# Designing a minibinder against holo-[acyl-carrier-protein] synthase

The target is holo-[acyl-carrier-protein] synthase from Paenibacillus.

Target sequence: MIIGIGTDLLDIARVQAILKQPSGERFLQRVLTPAERELAAGRGGRLAEFTAGRFAAKEAVVKALGCGIGREVGFGDIEVLPDAKGKPHCRLSEASLGRLAAGGTDVRGLIVHLSITHSDTAAMAYAMAELRA

Starting minibinder: RVRELVRRFMEANPPPEDEDPSTALHMMALAFSASLDQLMPPDEEVERVRREAREAYEDGDYERFLEVLRRYAQ

Folding the sequences together gives this model.
């Protein structure tokens, strides 16, 4: 049963501008998990594009769940890594699943599907949340 | 020293006109939190602005977030 969808679109240049500021590394740490940062380093340096894609993906996931960033689910609670086929795979932390359940969201069998795309200037993500028995 | 940081942050990070307000809030709030980490060691004013900005962020209140920045930039 599909319980929600979400999309997000943002300019890569906005992320690049933030990454150039003295606090850029701290911003990365607040947006990306350690595994995501390692993945970014291995990709040969399109950091702003990668970060924008993950930001858009995490916004789309939260919109699909119908919750707010920061109280139930933070950016560090959402991890997006490629699966065996290279497709983006979304995983929510156990702590965030617990907070979602406490807030009334049924998380048993929750699956979040993701697609991420880029143009030269923008990142977009689409997320669909479903409950499977 | 908070005032100068906030003024520089607002100059470097103008509010976007064509983004979803939720996206804008979350991006600006995380960037601002990261910028505040440059004020070491933190004093009572740093901790106060951090708390006020975080509360606006957690409540999803973009206008309150912007008002916090404006107040500390004065």
């Amino acid at each position: 049963m599909i319980i929600g969808i979400g999309t997000d679109l943002l300019d890569i240049a906005r992320v690049q501008a933030i990454l150039k500021q003295p606090s850029g590394e701290r911003f990365l740490q607040r947006v990306l998990t350690p595994a995501e940062r390692e993945l970014a380093a291995g990709r040969g340096g399109r950091l702003a594009e990668f970060t924008a894609g993950r930001f858009a993906a995490k916004e789309a996931v939260v919109k699909a769940l119908g919750c707010g960033i920061g109280r139930e689910v933070g950016f560090g609670d959402i991890e997006v890594l490629p699966d065996a086929k290279g497709k983006p795979h979304c995983r929510l932390s156990e702590a965030s699943l617990g907070r979602l359940a406490a807030g009334g969201t049924d998380v048993r069998g929750l699956i979040v599907h993701l697609s991420i795309t880029h143009s030269d200037t923008a990142a977009m993500a689409y997320a669909m949340a479903e409950l499977r028995a | 020293r908070v005032r100068e940081l906030v003024r520089r942050f607002m100059e470097a990070n103008p509010p976007p006109e064509d983004e979803d307000p939720s996206t804008a809030l979350h991006m600006m709030a995380l960037a601002f939190s990261a910028s505040l980490d440059q004020l070491m060691p933190p004093d009572e004013e740093v901790e106060r602005v951090r708390r006020e900005a975080r509360e606006a962020y957690e409540d999803g209140d973009y206008e309150r977030f912007l008002e916090v920045l404006r107040r500390y930039a004065q």

All structures and effects on binding described here are computed predictions, not laboratory measurements.

## 1. His26 to Ser

Problem: What happens if we change the binder's His26 to Ser, in its second helix?

Solution: The modelled interaction gets stronger, and this candidate becomes the baseline. Histidine hydrogen-bonds to the target's Glu59 and rests against Glu59, Ile69 and Phe75. Serine keeps the hydrogen bond and the Phe75 contact, leaves Ile69 and meets Phe55. The smaller polar side chain may fit this spot more comfortably.

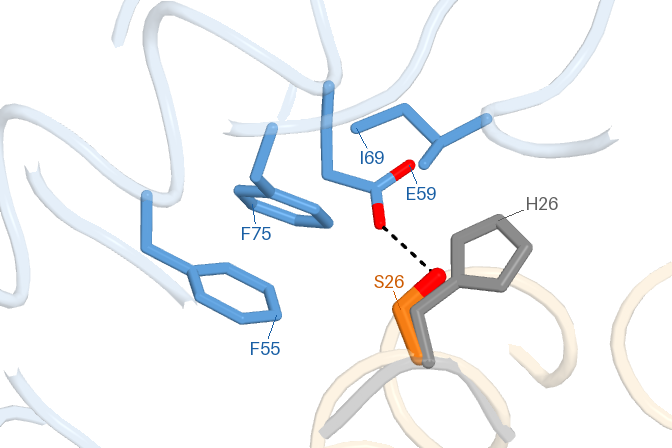
His26 to Ser, with the old side chain in gray, the new one in orange and the target's Phe55, Glu59, Ile69 and Phe75 in blue. Each close-up shows one of several predicted models, with close polar atoms joined by dashes; only those that persist from model to model count as bonds in the text.

## 2. Glu58 to Leu

Problem: In the binder's third helix, how does Glu58 to Leu fare?

Solution: It ranks higher and is carried forward. Glutamate only grazes the target's Arg71, whereas leucine lies against both Gly70 and Arg71, probably covering the nonpolar parts of that loop. Elsewhere, binder Glu55 gains a salt bridge to target Arg71, and binder Ser35 a hydrogen bond to target Ser23.

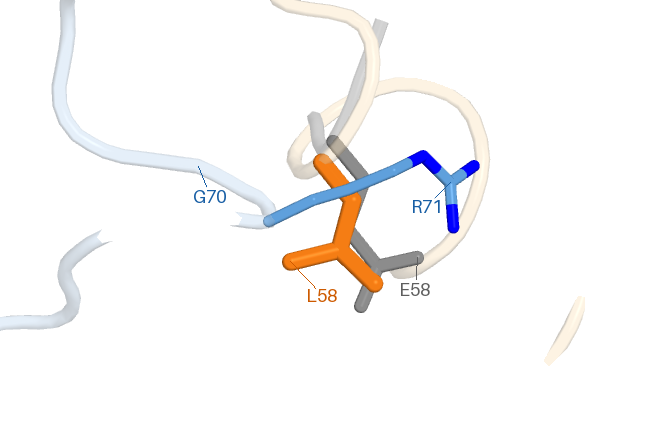
Glu58 to Leu, beside the target's Gly70 and Arg71.

## 3. Ala31 to Tyr

Problem: What does a much larger side chain do in the second helix, with Ala31 to Tyr?

Solution: The ranking holds about level, and the baseline stays. Tyrosine touches the same target residues as alanine, Ile18 and Phe27, while the binder's Asn13, Pro16 and Ser35 lose contacts. The extra bulk seems to be tolerated without net benefit.

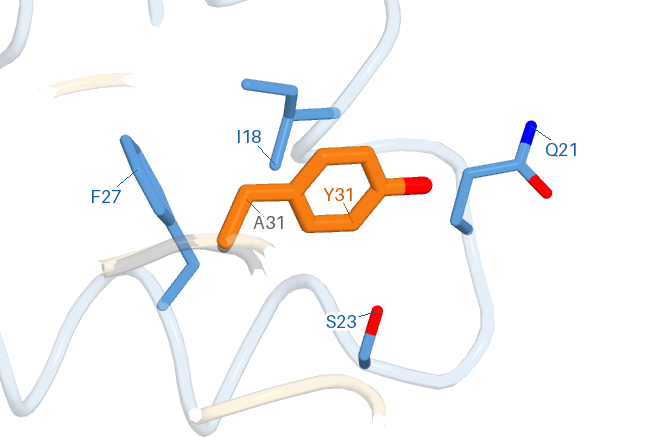
Ala31 to Tyr, with the target's Ile18, Gln21, Ser23 and Phe27.

## 4. Met27 to Gln

Problem: On the same helix, Met27 to Gln adds polarity at a similar length. Which way does the prediction go?

Solution: This candidate ranks lower, so methionine remains. Methionine reaches across the target's Leu10, Arg14, Val15, Ile18, Phe27 and Phe55. Glutamine retains only Phe55, and binder Thr23 also slips off target Leu10. An amide is probably a poor match for this largely hydrophobic patch.

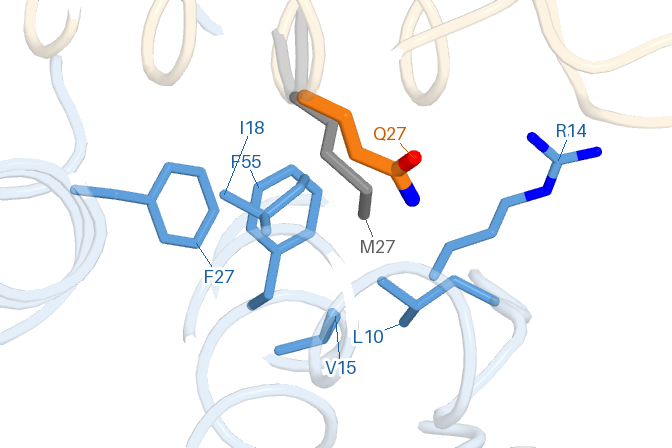
Met27 to Gln, among the target's Leu10, Arg14, Val15, Ile18, Phe27 and Phe55.

## 5. Leu30 to Lys

Problem: Suppose the second helix takes a positive charge through Leu30 to Lys. What follows?

Solution: The modelled interaction gets far weaker, and the replacement is dropped. Leucine sits against the target's Phe27, Arg30 and Phe75. With lysine, the binder cannot be placed reliably, so its new contacts are unknown. A positive charge beside aromatic rings and an arginine is plausibly costly.

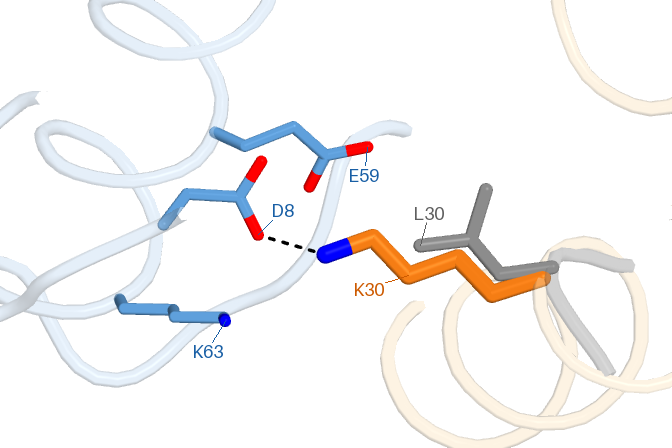
Leu30 to Lys, with the old binder laid onto the new pose and the target's Asp8, Glu59 and Lys63 drawn.

## 6. Asn13 to Ser

Problem: What comes of shortening a binder loop residue, Asn13 to Ser?

Solution: Little changes in the ranking, and the baseline keeps asparagine. The hydrogen bond to the target's Gln21 gives way to a glancing contact with Arg14, while binder Leu30 picks up target Val31. That hydrogen bond appears dispensable.

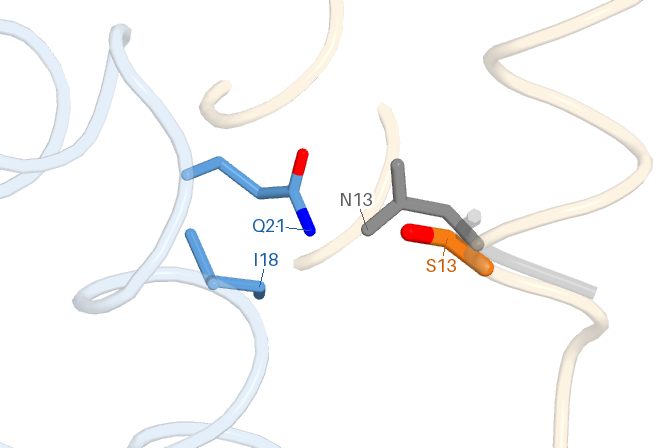
Asn13 to Ser, near the target's Ile18 and Gln21.

## 7. Leu58 to Asn

Problem: Back in the third helix, how does Leu58 to Asn compare with the baseline?

Solution: It ranks lower and is set aside. Asparagine makes a backbone hydrogen bond with the target's Arg71 but lacks leucine's packing against Gly70 and Arg71. Binder Tyr57 gains target Gly70, yet the Glu55 salt bridge disappears and binder Met27 leaves target Phe27. The new contacts apparently do not repay the losses.

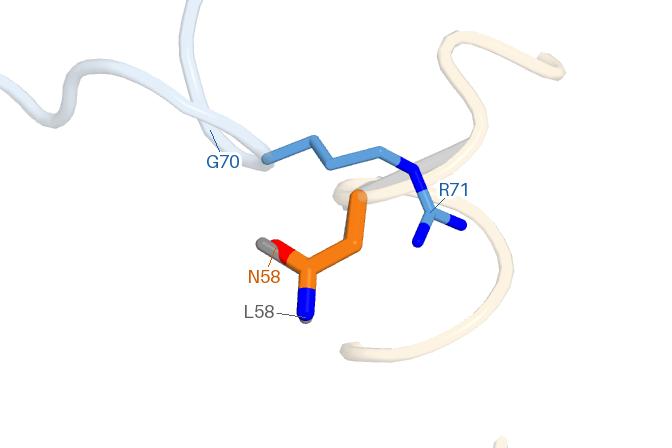
Leu58 to Asn, beside the target's Gly70 and Arg71.

## 8. Leu58 to Arg

Problem: And what of a long, charged side chain there, Leu58 to Arg?

Solution: The modelled interaction weakens, so leucine stays. The new arginine leans on the target's Arg71 and forms a backbone hydrogen bond with it, but misses Gly70. Binder Ser35 also loses its hydrogen bond. Poorer coverage of the loop and neighbouring positive charges may both contribute.

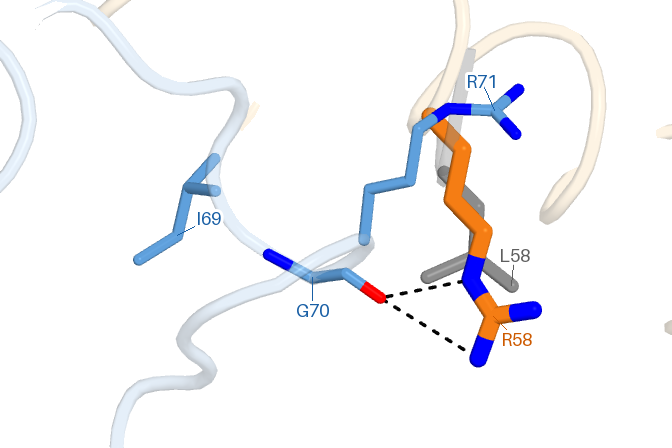
Leu58 to Arg, with the target's Ile69, Gly70 and Arg71.

## 9. Glu19 to Leu

Problem: Glu19 to Leu removes a charge from the binder's loop. What is the effect?

Solution: The candidate ranks about the same and is not adopted. A salt bridge with the target's Arg14 is traded for packing against Leu10. Binder Met27 also loses target Phe27, and binder Ser35 its hydrogen bond. The new hydrophobic contact may offset these losses.

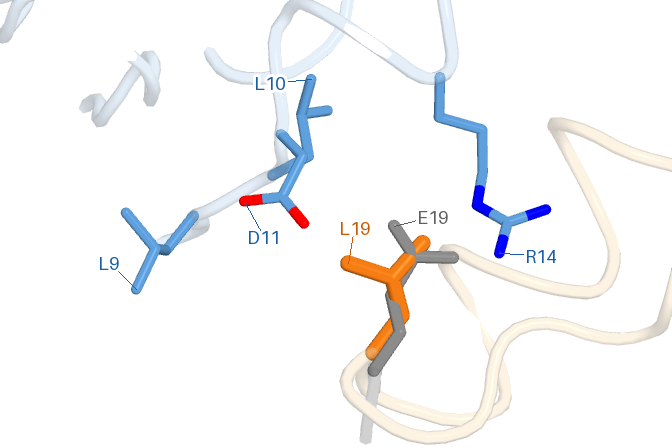
Glu19 to Leu, near the target's Leu9, Leu10, Asp11 and Arg14.

## 10. Pro16 to Trp

Problem: In the same loop, where does Pro16 to Trp land?

Solution: Roughly level with the baseline, which is retained. Both proline and tryptophan rest on the target's Arg14. The larger ring finds no further partner, which may be why it adds nothing.

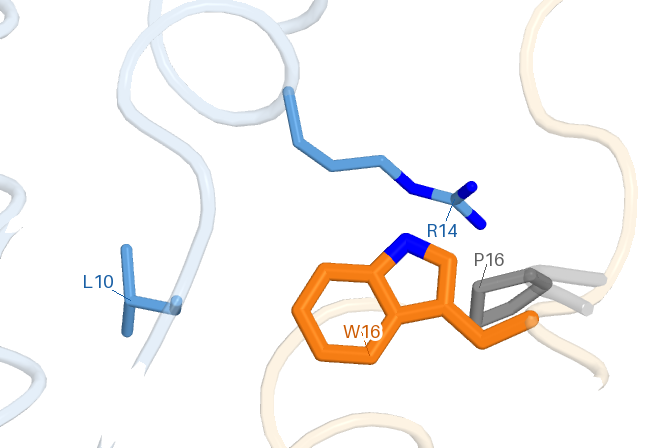
Pro16 to Trp, with the target's Leu10 and Arg14.

## 11. Leu58 to Ala

Problem: What happens when Leu58 to Ala trims this third-helix side chain to a methyl group?

Solution: The candidate ranks far lower and is discarded. Alanine has a backbone hydrogen bond with the target's Arg71, but the packing against Gly70 and Arg71 is gone, as is binder Glu55's salt bridge. Leucine outranks glutamate, asparagine, arginine and alanine here, suggesting that both bulk and nonpolar character matter.

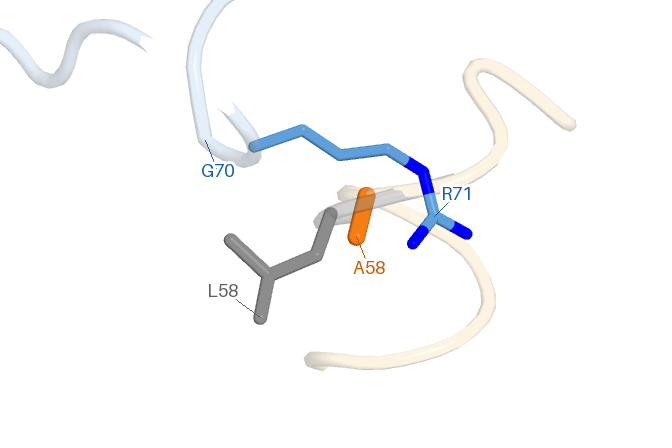
Leu58 to Ala, beside the target's Gly70 and Arg71.

## 12. Glu55 to His

Problem: One helical turn away, how does the binder respond to Glu55 to His?

Solution: Its modelled interaction gets weaker, so glutamate is kept. Glutamate forms a salt bridge with the target's Arg71, whereas histidine finds no consistent partner. Binder Ser35's hydrogen bond goes too. A mostly neutral ring probably cannot stand in for the negative charge.

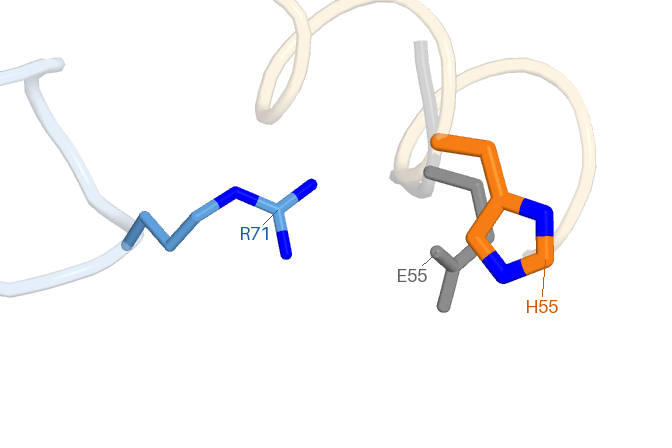
Glu55 to His, with the target's Arg71.

## 13. Tyr57 to Ile

Problem: Tyr57 to Ile swaps an aromatic ring for a branched chain in the third helix. What would you expect?

Solution: The ranking falls sharply, and tyrosine stays. Tyrosine presses against the target's Ile69, which isoleucine only brushes. The ring's reach and broad face may be needed, though this contact alone hardly explains so large a drop.

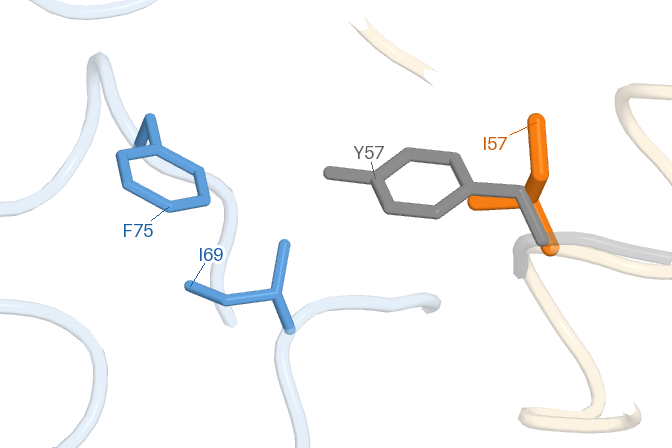
Tyr57 to Ile, near the target's Ile69 and Phe75.

## 14. Pro16 to Ala

Problem: Returning to the binder's loop, what does Pro16 to Ala do?

Solution: The modelled interaction is essentially unchanged, and the baseline stands. Proline's packing against the target's Arg14 dwindles to a faint touch. Since alanine and tryptophan both rank near proline, this contact probably contributes little.

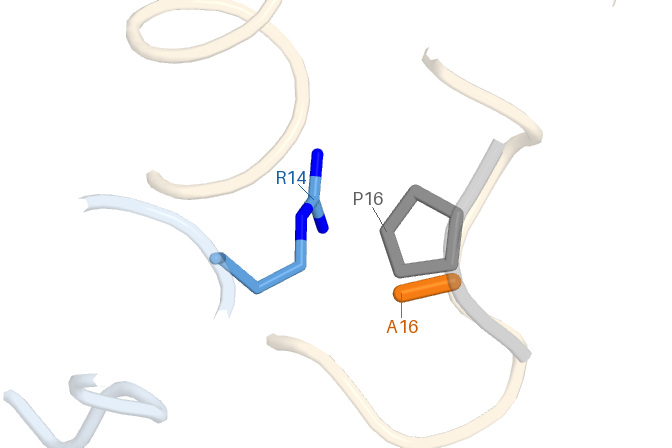
Pro16 to Ala, with the target's Arg14.

## 15. Ser33 to Asp

Problem: How does a negative charge in the second helix, from Ser33 to Asp, affect the prediction?

Solution: The modelled interaction strengthens, giving a new baseline. Serine touches and hydrogen-bonds to the target's Arg30, while aspartate keeps the packing and forms a salt bridge with it. This pairing seems to outweigh the loss of binder Ser35's hydrogen bond and the new closeness of binder Arg54 to target Arg30.

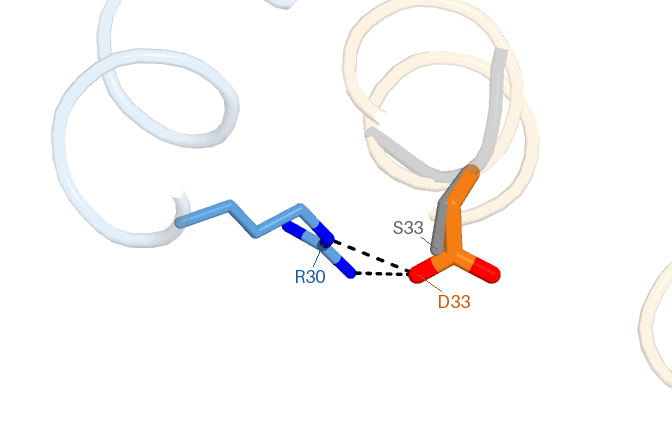
Ser33 to Asp, beside the target's Arg30.

## 16. Asp33 to His

Problem: At that same position, what is the result of Asp33 to His?

Solution: This candidate ranks far lower, so aspartate remains. Histidine still lies against the target's Arg30, but without the salt bridge. Binder Ala34 loses its contact with Arg30, and binder Asp37 its salt bridge to target Arg26. Although binder Arg54 no longer sits near Arg30, the disrupted charge pairing probably dominates.

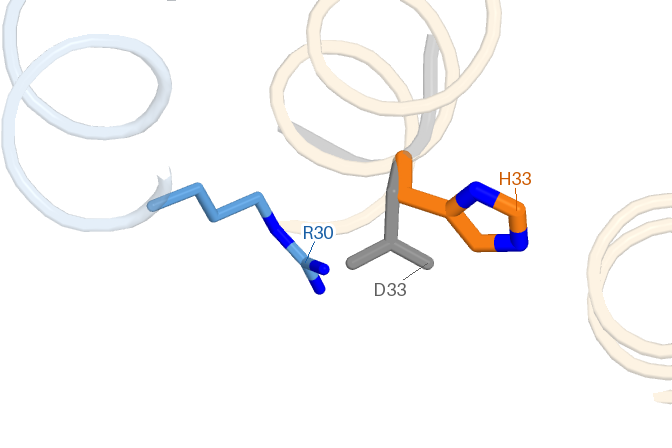
Asp33 to His, beside the target's Arg30.

## What the predictions favor

The best design overall carries His26 to Ser, Glu58 to Leu and Ser33 to Asp. It ranks far higher than the start, and its interface is predicted with confidence.

Final sequence: RVRELVRRFMEANPPPEDEDPSTALSMMALAFDASLDQLMPPDEEVERVRREAREAYLDGDYERFLEVLRRYAQ

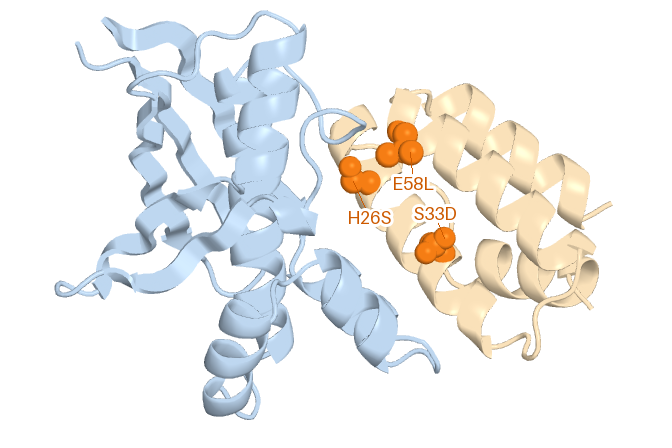
The final complex, with the target in pale blue, the binder in pale orange and the side chains that differ from the start as orange spheres.

The predictions favor a hydrophobic centre on the binder's second helix. Met27 covers the target's patch of Leu10, Ile18, Phe27 and Phe55, and binder Leu30 meets target Phe27 and Phe75. Beside them, a small hydrogen-bonding residue at binder position 26 suits target Glu59. Farther along, negative charge is favored at position 33, where aspartate joins binder Asp37 in pairing with target Arg30.

On the third helix, they favor an aromatic Tyr57 against the target's Ile69, a bulky nonpolar Leu58 over Gly70 and Arg71, and an acidic Glu55 paired with Arg71. Binder positions 13, 16, 19 and 31 tolerate the replacements tried, with no clear gain.

For stronger predicted binding, avoid polarity or charge at positions 27 and 30, loss of the ring at 57, small or polar side chains at 58, and removal of the negative charges at 33 and 55.